# Mutating a minibinder against a Polyangiaceae OmpA-domain protein

The target is an OmpA-domain outer membrane protein from Polyangiaceae.

Target sequence, possibly a single domain: MAVQPAAPAEAVIEGDRIKIARPIFYDLDKDEIRPESFSVLDAVANILRTHPEITALTVEGHTDNQGSVEHNIKLSERRANAVVRYLVQRGVATPMTAPGYGAGAPLCFTNDEGCRAMNRRVEFRIKSK

Starting binder: MSLKEAIEEFEKLSPEKQKKIAKWVYLELFGGAENAEEGAEIFRSMSHEERAVAHRLMKAIYKALQ

Every structure and binding effect described here is computed, not measured.

## Trial 1: E28→T, F43→Y, H55→K, Y62→K

With these four mutations, the binder is predicted to bind worse than the starting design, which remains the reference. Neither can be placed reliably on the target, so contacts offer no explanation.

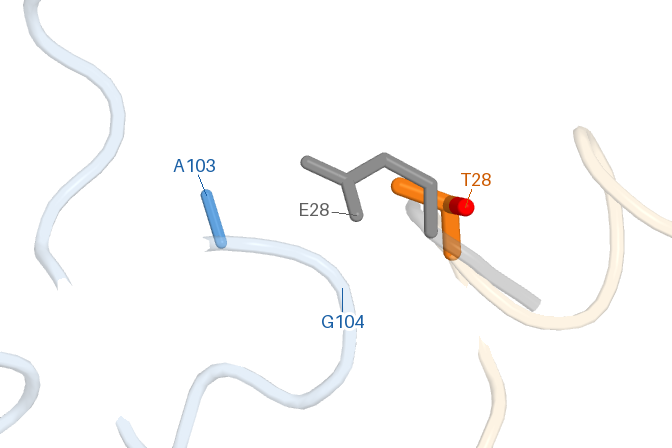
E28→T near target A103 and G104, with the old binder overlaid on the new pose (old side chain gray, new orange, target residues blue). Here and below, any dashes link polar atoms that lie close in one sampled model; the text follows the consensus of the predictions, so the two can differ.

## Trial 2: E28→A, M58→Q

This pair gives a predicted loss and is dropped. The binding mode is again uncertain, leaving the cause unknown.

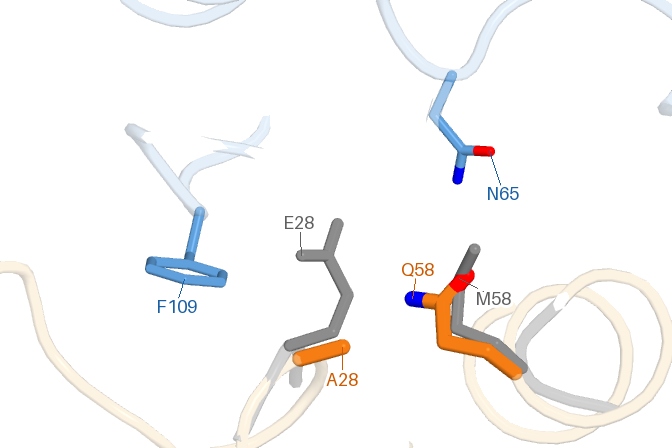
E28→A and M58→Q with target N65 and F109, the old binder overlaid on the new pose.

## Trial 3: H55→L, M58→L

The two leucines make the design more likely to bind, by the model, and it becomes the reference. A defined binding mode emerges: in the binder's fourth helix, L55 rests on target loop residues P99, G100 and Y101, while L58 meets I73 on a target helix. Leucine plausibly suits this largely nonpolar surface, though neither mutation is tested alone.

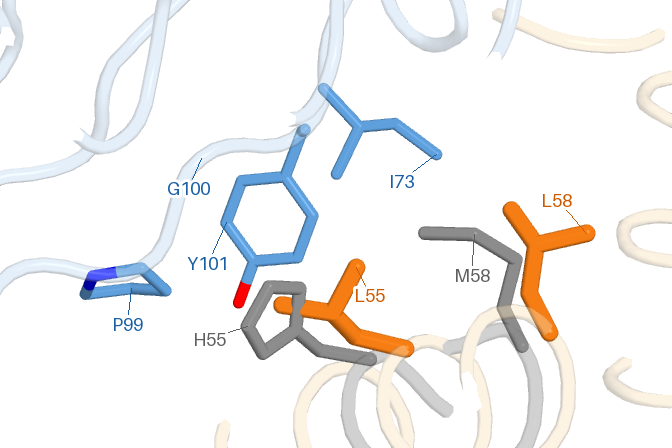
H55→L and M58→L with target I73, P99, G100 and Y101.

## Trial 4: A36→Q

Predicted affinity is essentially unchanged by A36→Q, and the reference stays. In the binder's third helix, alanine grazes target P106 and F109, whereas glutamine reaches target N65. The exchange may be roughly even.

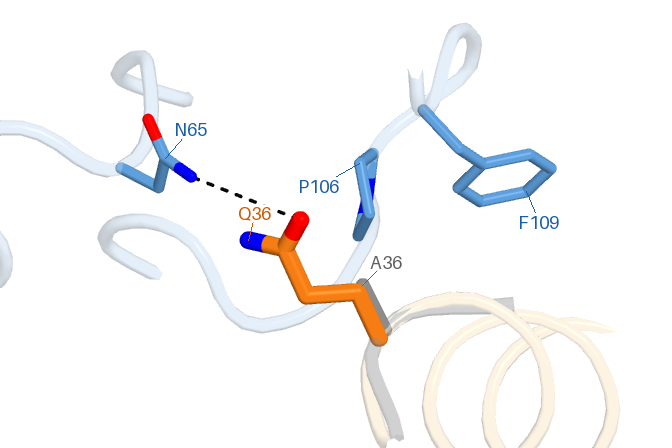
A36→Q with target N65, P106 and F109.

## Trial 5: E37→G, A40→W, H48→Q, R51→D

Together these mutations bring a large predicted loss and are discarded. In the reference, binder E37 lies against target F109, and binder A40 against target A105, P106 and F109. Binder H48 touches target T58 and R125, while binder R51 leans on target Y101 and forms a salt bridge with target E60.

The variant has no reliable placement. Tryptophan may crowd a tight site, aspartate may repel target E60, and glycine may weaken the helix, but these effects cannot be separated.

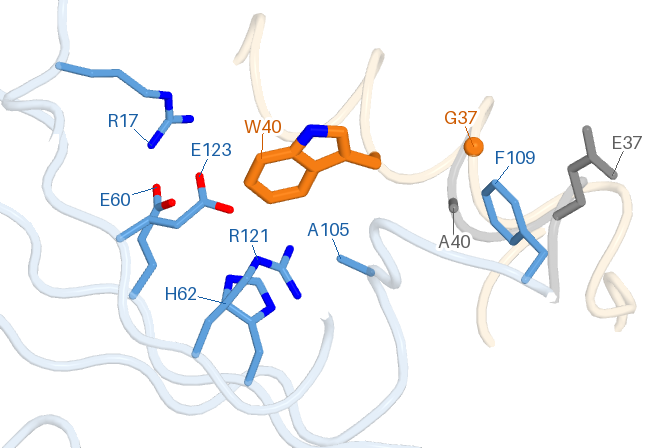
A40→W and E37→G with target residues including H62, A105 and F109.

## Trial 6: F43→M

F43→M alone is predicted to destabilize the complex severely, so phenylalanine stays. From the third helix, binder F43 nestles against target H62, Y101 and A105, and with methionine the binding mode becomes uncertain. Since both side chains are hydrophobic, the site probably depends on the ring's flat, rigid shape.

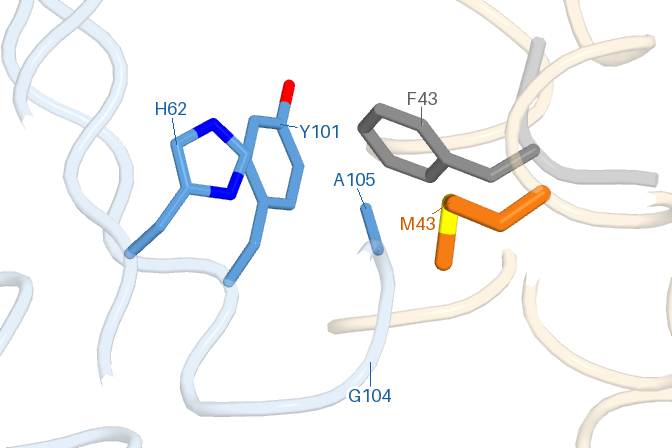
F43→M with target H62, Y101, G104 and A105.

## Trial 7: E37→N, F43→I, R51→M, L55→R

This variant is predicted to bind far worse and is set aside. It no longer settles convincingly on the target. Losing the binder's F43 ring could be enough, given trial 6. The mutations also remove the charge that pairs with target E60 and introduce one where binder L55 covers target P99, G100 and Y101.

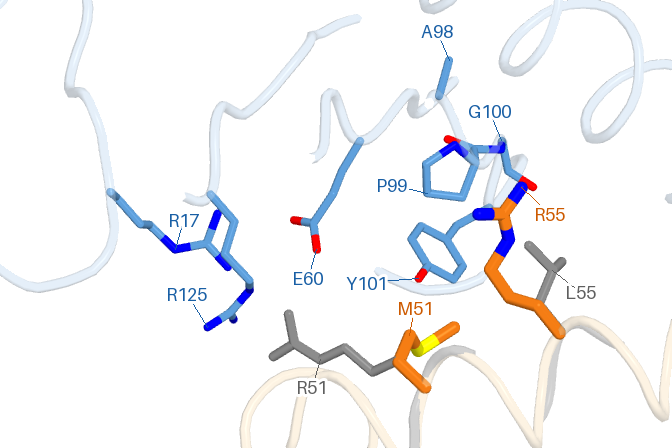
L55→R and R51→M with target residues including E60, P99 and Y101, the variant overlaid on the earlier pose.

## Trial 8: A36→K, F43→H

Predicted affinity decreases sharply with this pair, and the reference holds. No dependable complex remains. Histidine keeps a ring but is smaller and more polar than phenylalanine, which may fit poorly against target Y101 and A105. The lysine could also contribute.

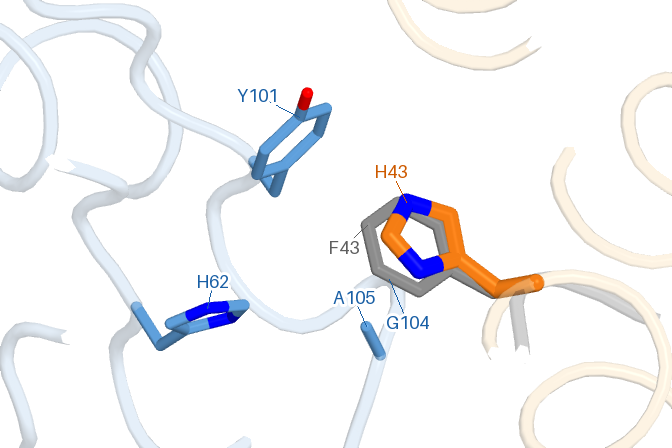
F43→H with target H62, Y101, G104 and A105.

## Trial 9: G39→L

G39→L yields a predicted gain and is carried forward. Glycine hardly reaches target G104, while leucine sits against it. Added nonpolar contact and a steadier third helix are both plausible reasons. The gain comes even though binder R51 loses its salt bridge to target E60.

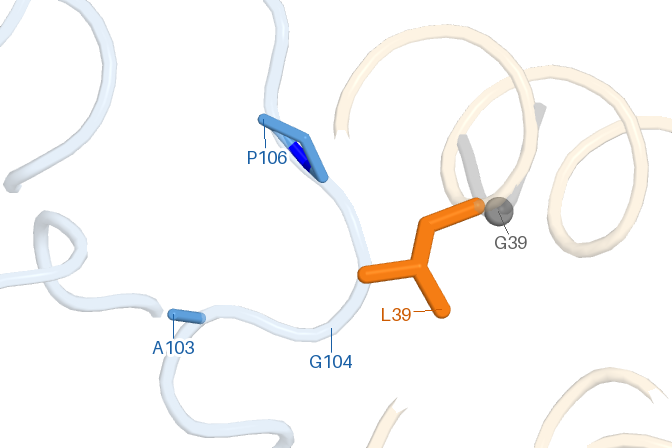
G39→L with target A103, G104 and P106.

## Trial 10: E28→L

With E28→L, predicted affinity increases greatly, giving a new reference. Glutamate, in the binder's second helix, touches target G104 and hydrogen-bonds to its backbone. Leucine gives up that bond, keeps the contact and adds target V69. The salt bridge from binder R51 to target E60 also returns. A sizeable aliphatic side chain probably suits this site better than a charge that must shed water.

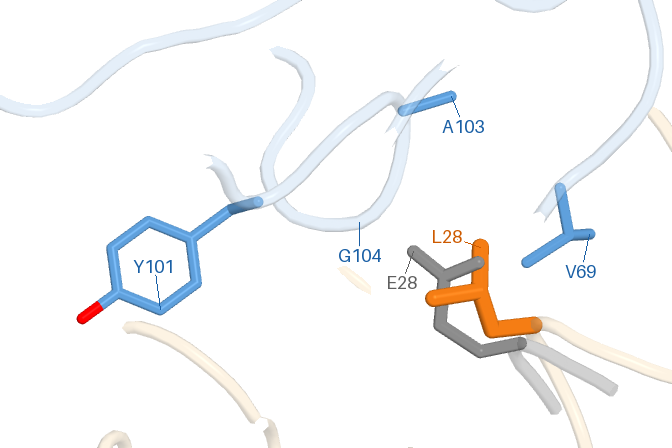
E28→L with target V69, Y101, A103 and G104.

## Trial 11: A36→Q, L39→I

These mutations are predicted to stabilize the complex, and both join the reference. Binder position 36 trades contact with target F109 for contact and a hydrogen bond with target N65. Binder L39, by now only brushing target A103, G104 and P106, gives way to an isoleucine seated against G104.

Elsewhere, binder L28 loses target V69 and binder R51 loses its salt bridge, so neither contact seems essential. A36→Q is neutral in trial 4, which hints at a role for isoleucine, but the background has changed.

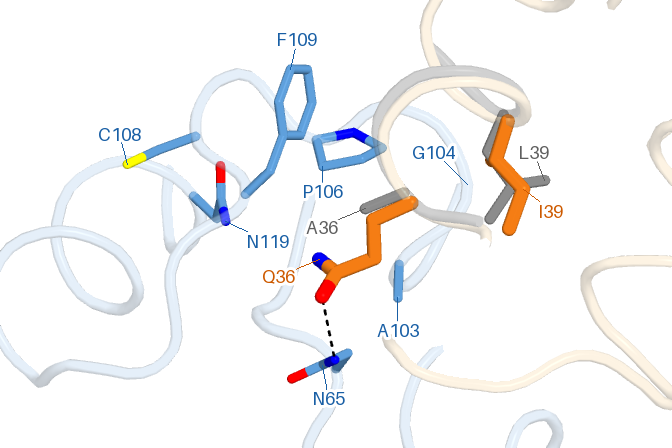
A36→Q and L39→I with target residues including N65, G104, P106 and F109.

## Trial 12: L28→A, L29→K

By the model, this double mutant is far less likely to bind, and it is not kept. In the reference, binder L28 covers target G104 and binder L29 skims target V69, but the variant cannot be placed with confidence. Lost nonpolar bulk, the new charge, or both may be responsible.

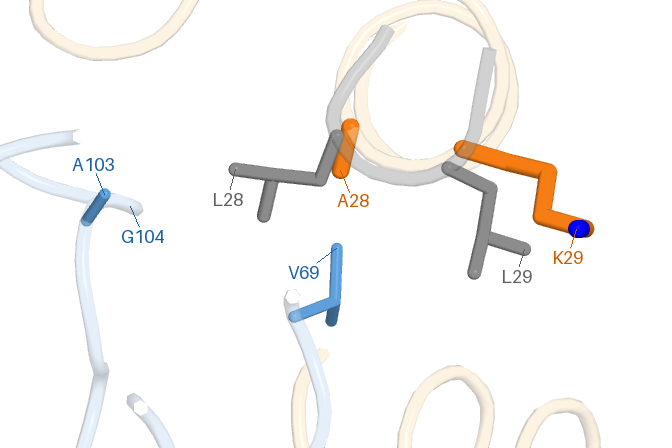
L28→A and L29→K with target V69, A103 and G104, the variant overlaid on the earlier pose.

## Trial 13: H48→E

H48→E leaves predicted binding about level, so the reference keeps histidine. That histidine touches and hydrogen-bonds to target R125, whereas glutamate bonds to target T58. One polar interaction appears to substitute for another.

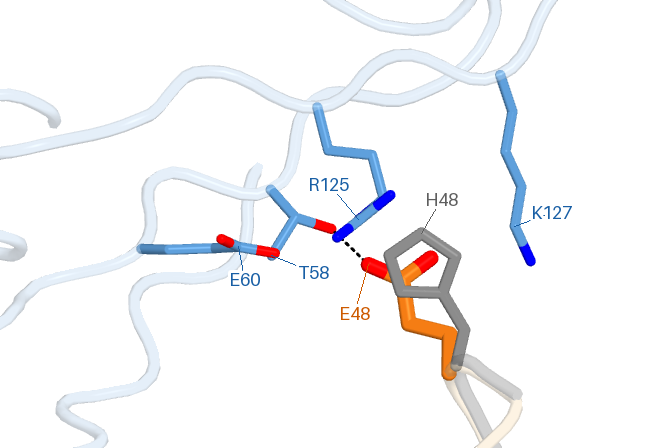
H48→E with target T58, E60, R125 and K127.

## Trial 14: Y26→F, L28→M, A33→Q, Y62→L

The design with these four mutations is predicted to bind better and becomes the reference. In a binder loop, A33 only grazes target N65. Glutamine there hydrogen-bonds to target N65 and the backbone of target F109, and touches target N111, as befits an amide that both donates and accepts hydrogen bonds.

Binder M28 retains target G104, binder L62 retains target V69 and E70, and position 26 has no steady target contact before or after. Binder W24 gains target Y101 and binder I39 gains target P106, while binder L55 loses target I73. The new hydrogen bonds may explain the gain, but no mutation is isolated.

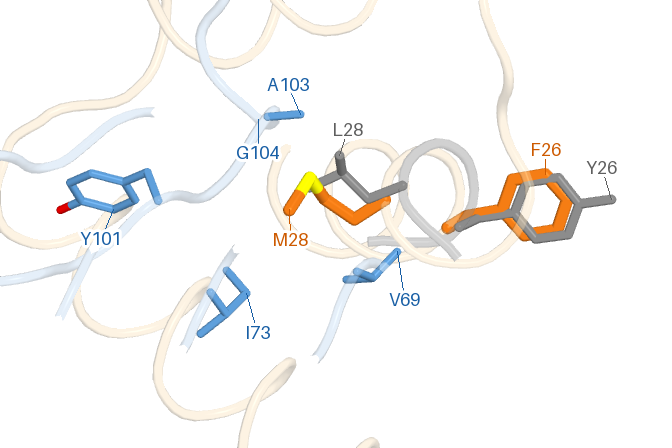
L28→M and Y26→F with target V69, I73, Y101, A103 and G104.

## Trial 15: M28→Y, Q33→Y, H48→Q, Q66→Y

The result of this set is a predicted loss, and the reference stands. Binder Y28 adds contacts with target V69, I73 and A103, plus hydrogen bonds to the target backbone at Y101, A103 and G104. Binder R51 also regains its salt bridge.

However, hydrogen bonds disappear from binder position 33 to target N65 and F109, from 48 to target R125, and from 66 to target E70. These losses may outweigh the additions, or tyrosine may be costly to accommodate.

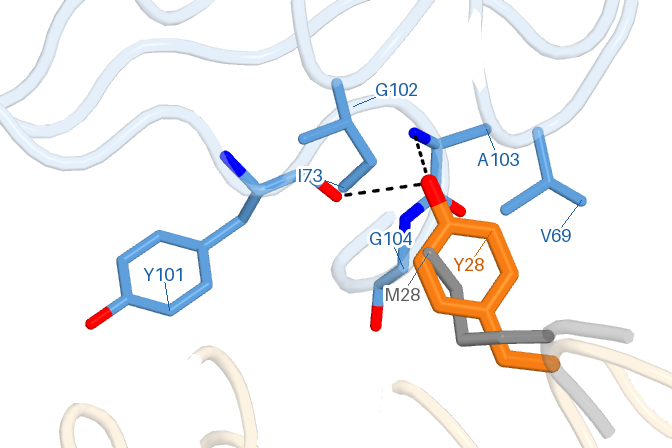
M28→Y with target residues including V69, I73, Y101 and G104.

## Trial 16: I39→M, H48→F, R51→S, K59→R

Predicted affinity decreases with these mutations, and none is kept. Binder M39 holds target G104 but loses P106, and binder F48 cannot make histidine's hydrogen bond to target R125. Binder S51 gains a hydrogen bond to target Y101, while binder R59 preserves lysine's contact with target I73 and salt bridge to target E77.

Binder Q36 and L55 also lose packing against target N65 and G100, respectively. Several small losses may add up.

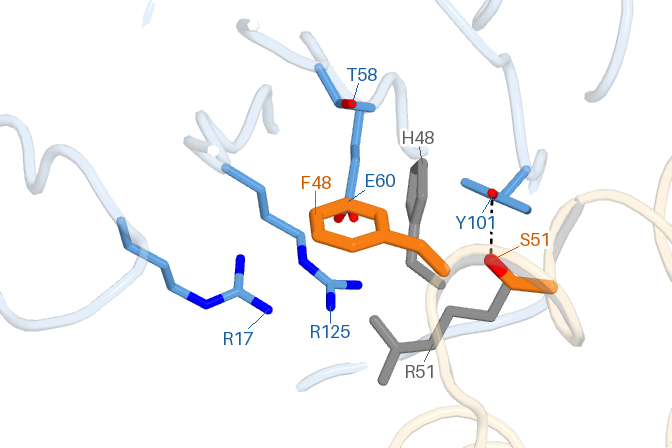
H48→F and R51→S with target R17, T58, E60, Y101 and R125.

## Trial 17: Q33→G, H48→E, E50→A, R56→N

This combination is predicted to bind about as well as the reference, which stays. Binder G33 gives up glutamine's hydrogen bonds, and binder position 48 again switches its hydrogen bond from target R125 to T58. Binder positions 50 and 56 make no lasting target contact in either design.

Binder L55 regains target I73 as binder L62 loses target V69. The contacts do not fully explain the tie, which cautions against crediting binder Q33 alone for trial 14.

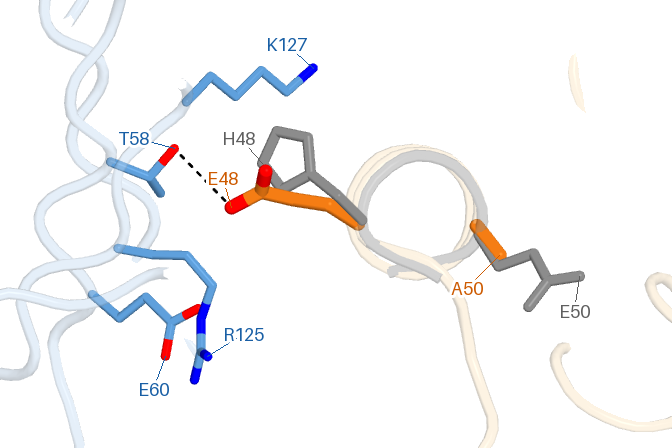
H48→E and E50→A with target T58, E60, R125 and K127.

## The resulting design

The best design overall comes from trial 14 and is predicted to bind far better than the start, with a confidently modelled interface. It carries Y26→F, E28→M, A33→Q, A36→Q, G39→I, H55→L, M58→L and Y62→L.

Final binder: MSLKEAIEEFEKLSPEKQKKIAKWVFLMLFGGQENQEEIAEIFRSMSHEERAVALRLLKAILKALQ

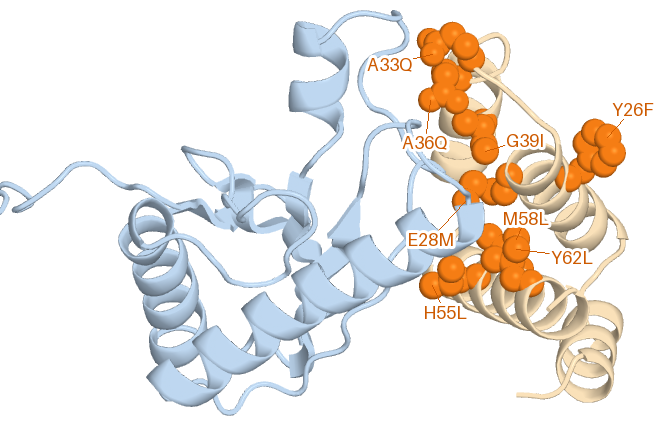
The final complex, with the target pale blue, the binder pale orange and side chains that differ from the start as orange spheres.

## What this target wants from a binder

The predictions favor a nonpolar face against the target's P99–P106 loop and the helix bearing V69 and I73. Single mutations give the clearest support for phenylalanine at binder position 43, a sizeable aliphatic side chain at 28, and aliphatic bulk in place of glycine at 39. Combined mutations support M28, I39 and the L55/L58 pair. Binder W24, A40 and L62 complete this face in the model.

Around it, the favored design has polar partners: binder Q33 and Q36 near target N65, binder K59 opposite target E77, and binder Q66 beside target E70. Their individual value is less certain, and binder position 48 accepts either histidine or glutamate.

The predictions disfavor replacing binder F43. From combined mutations only, they also caution against shrinking position 28, adding bulk at 40, or putting positive charge at 29 or 55. An extra hydrogen bond or salt bridge does not by itself ensure a predicted gain.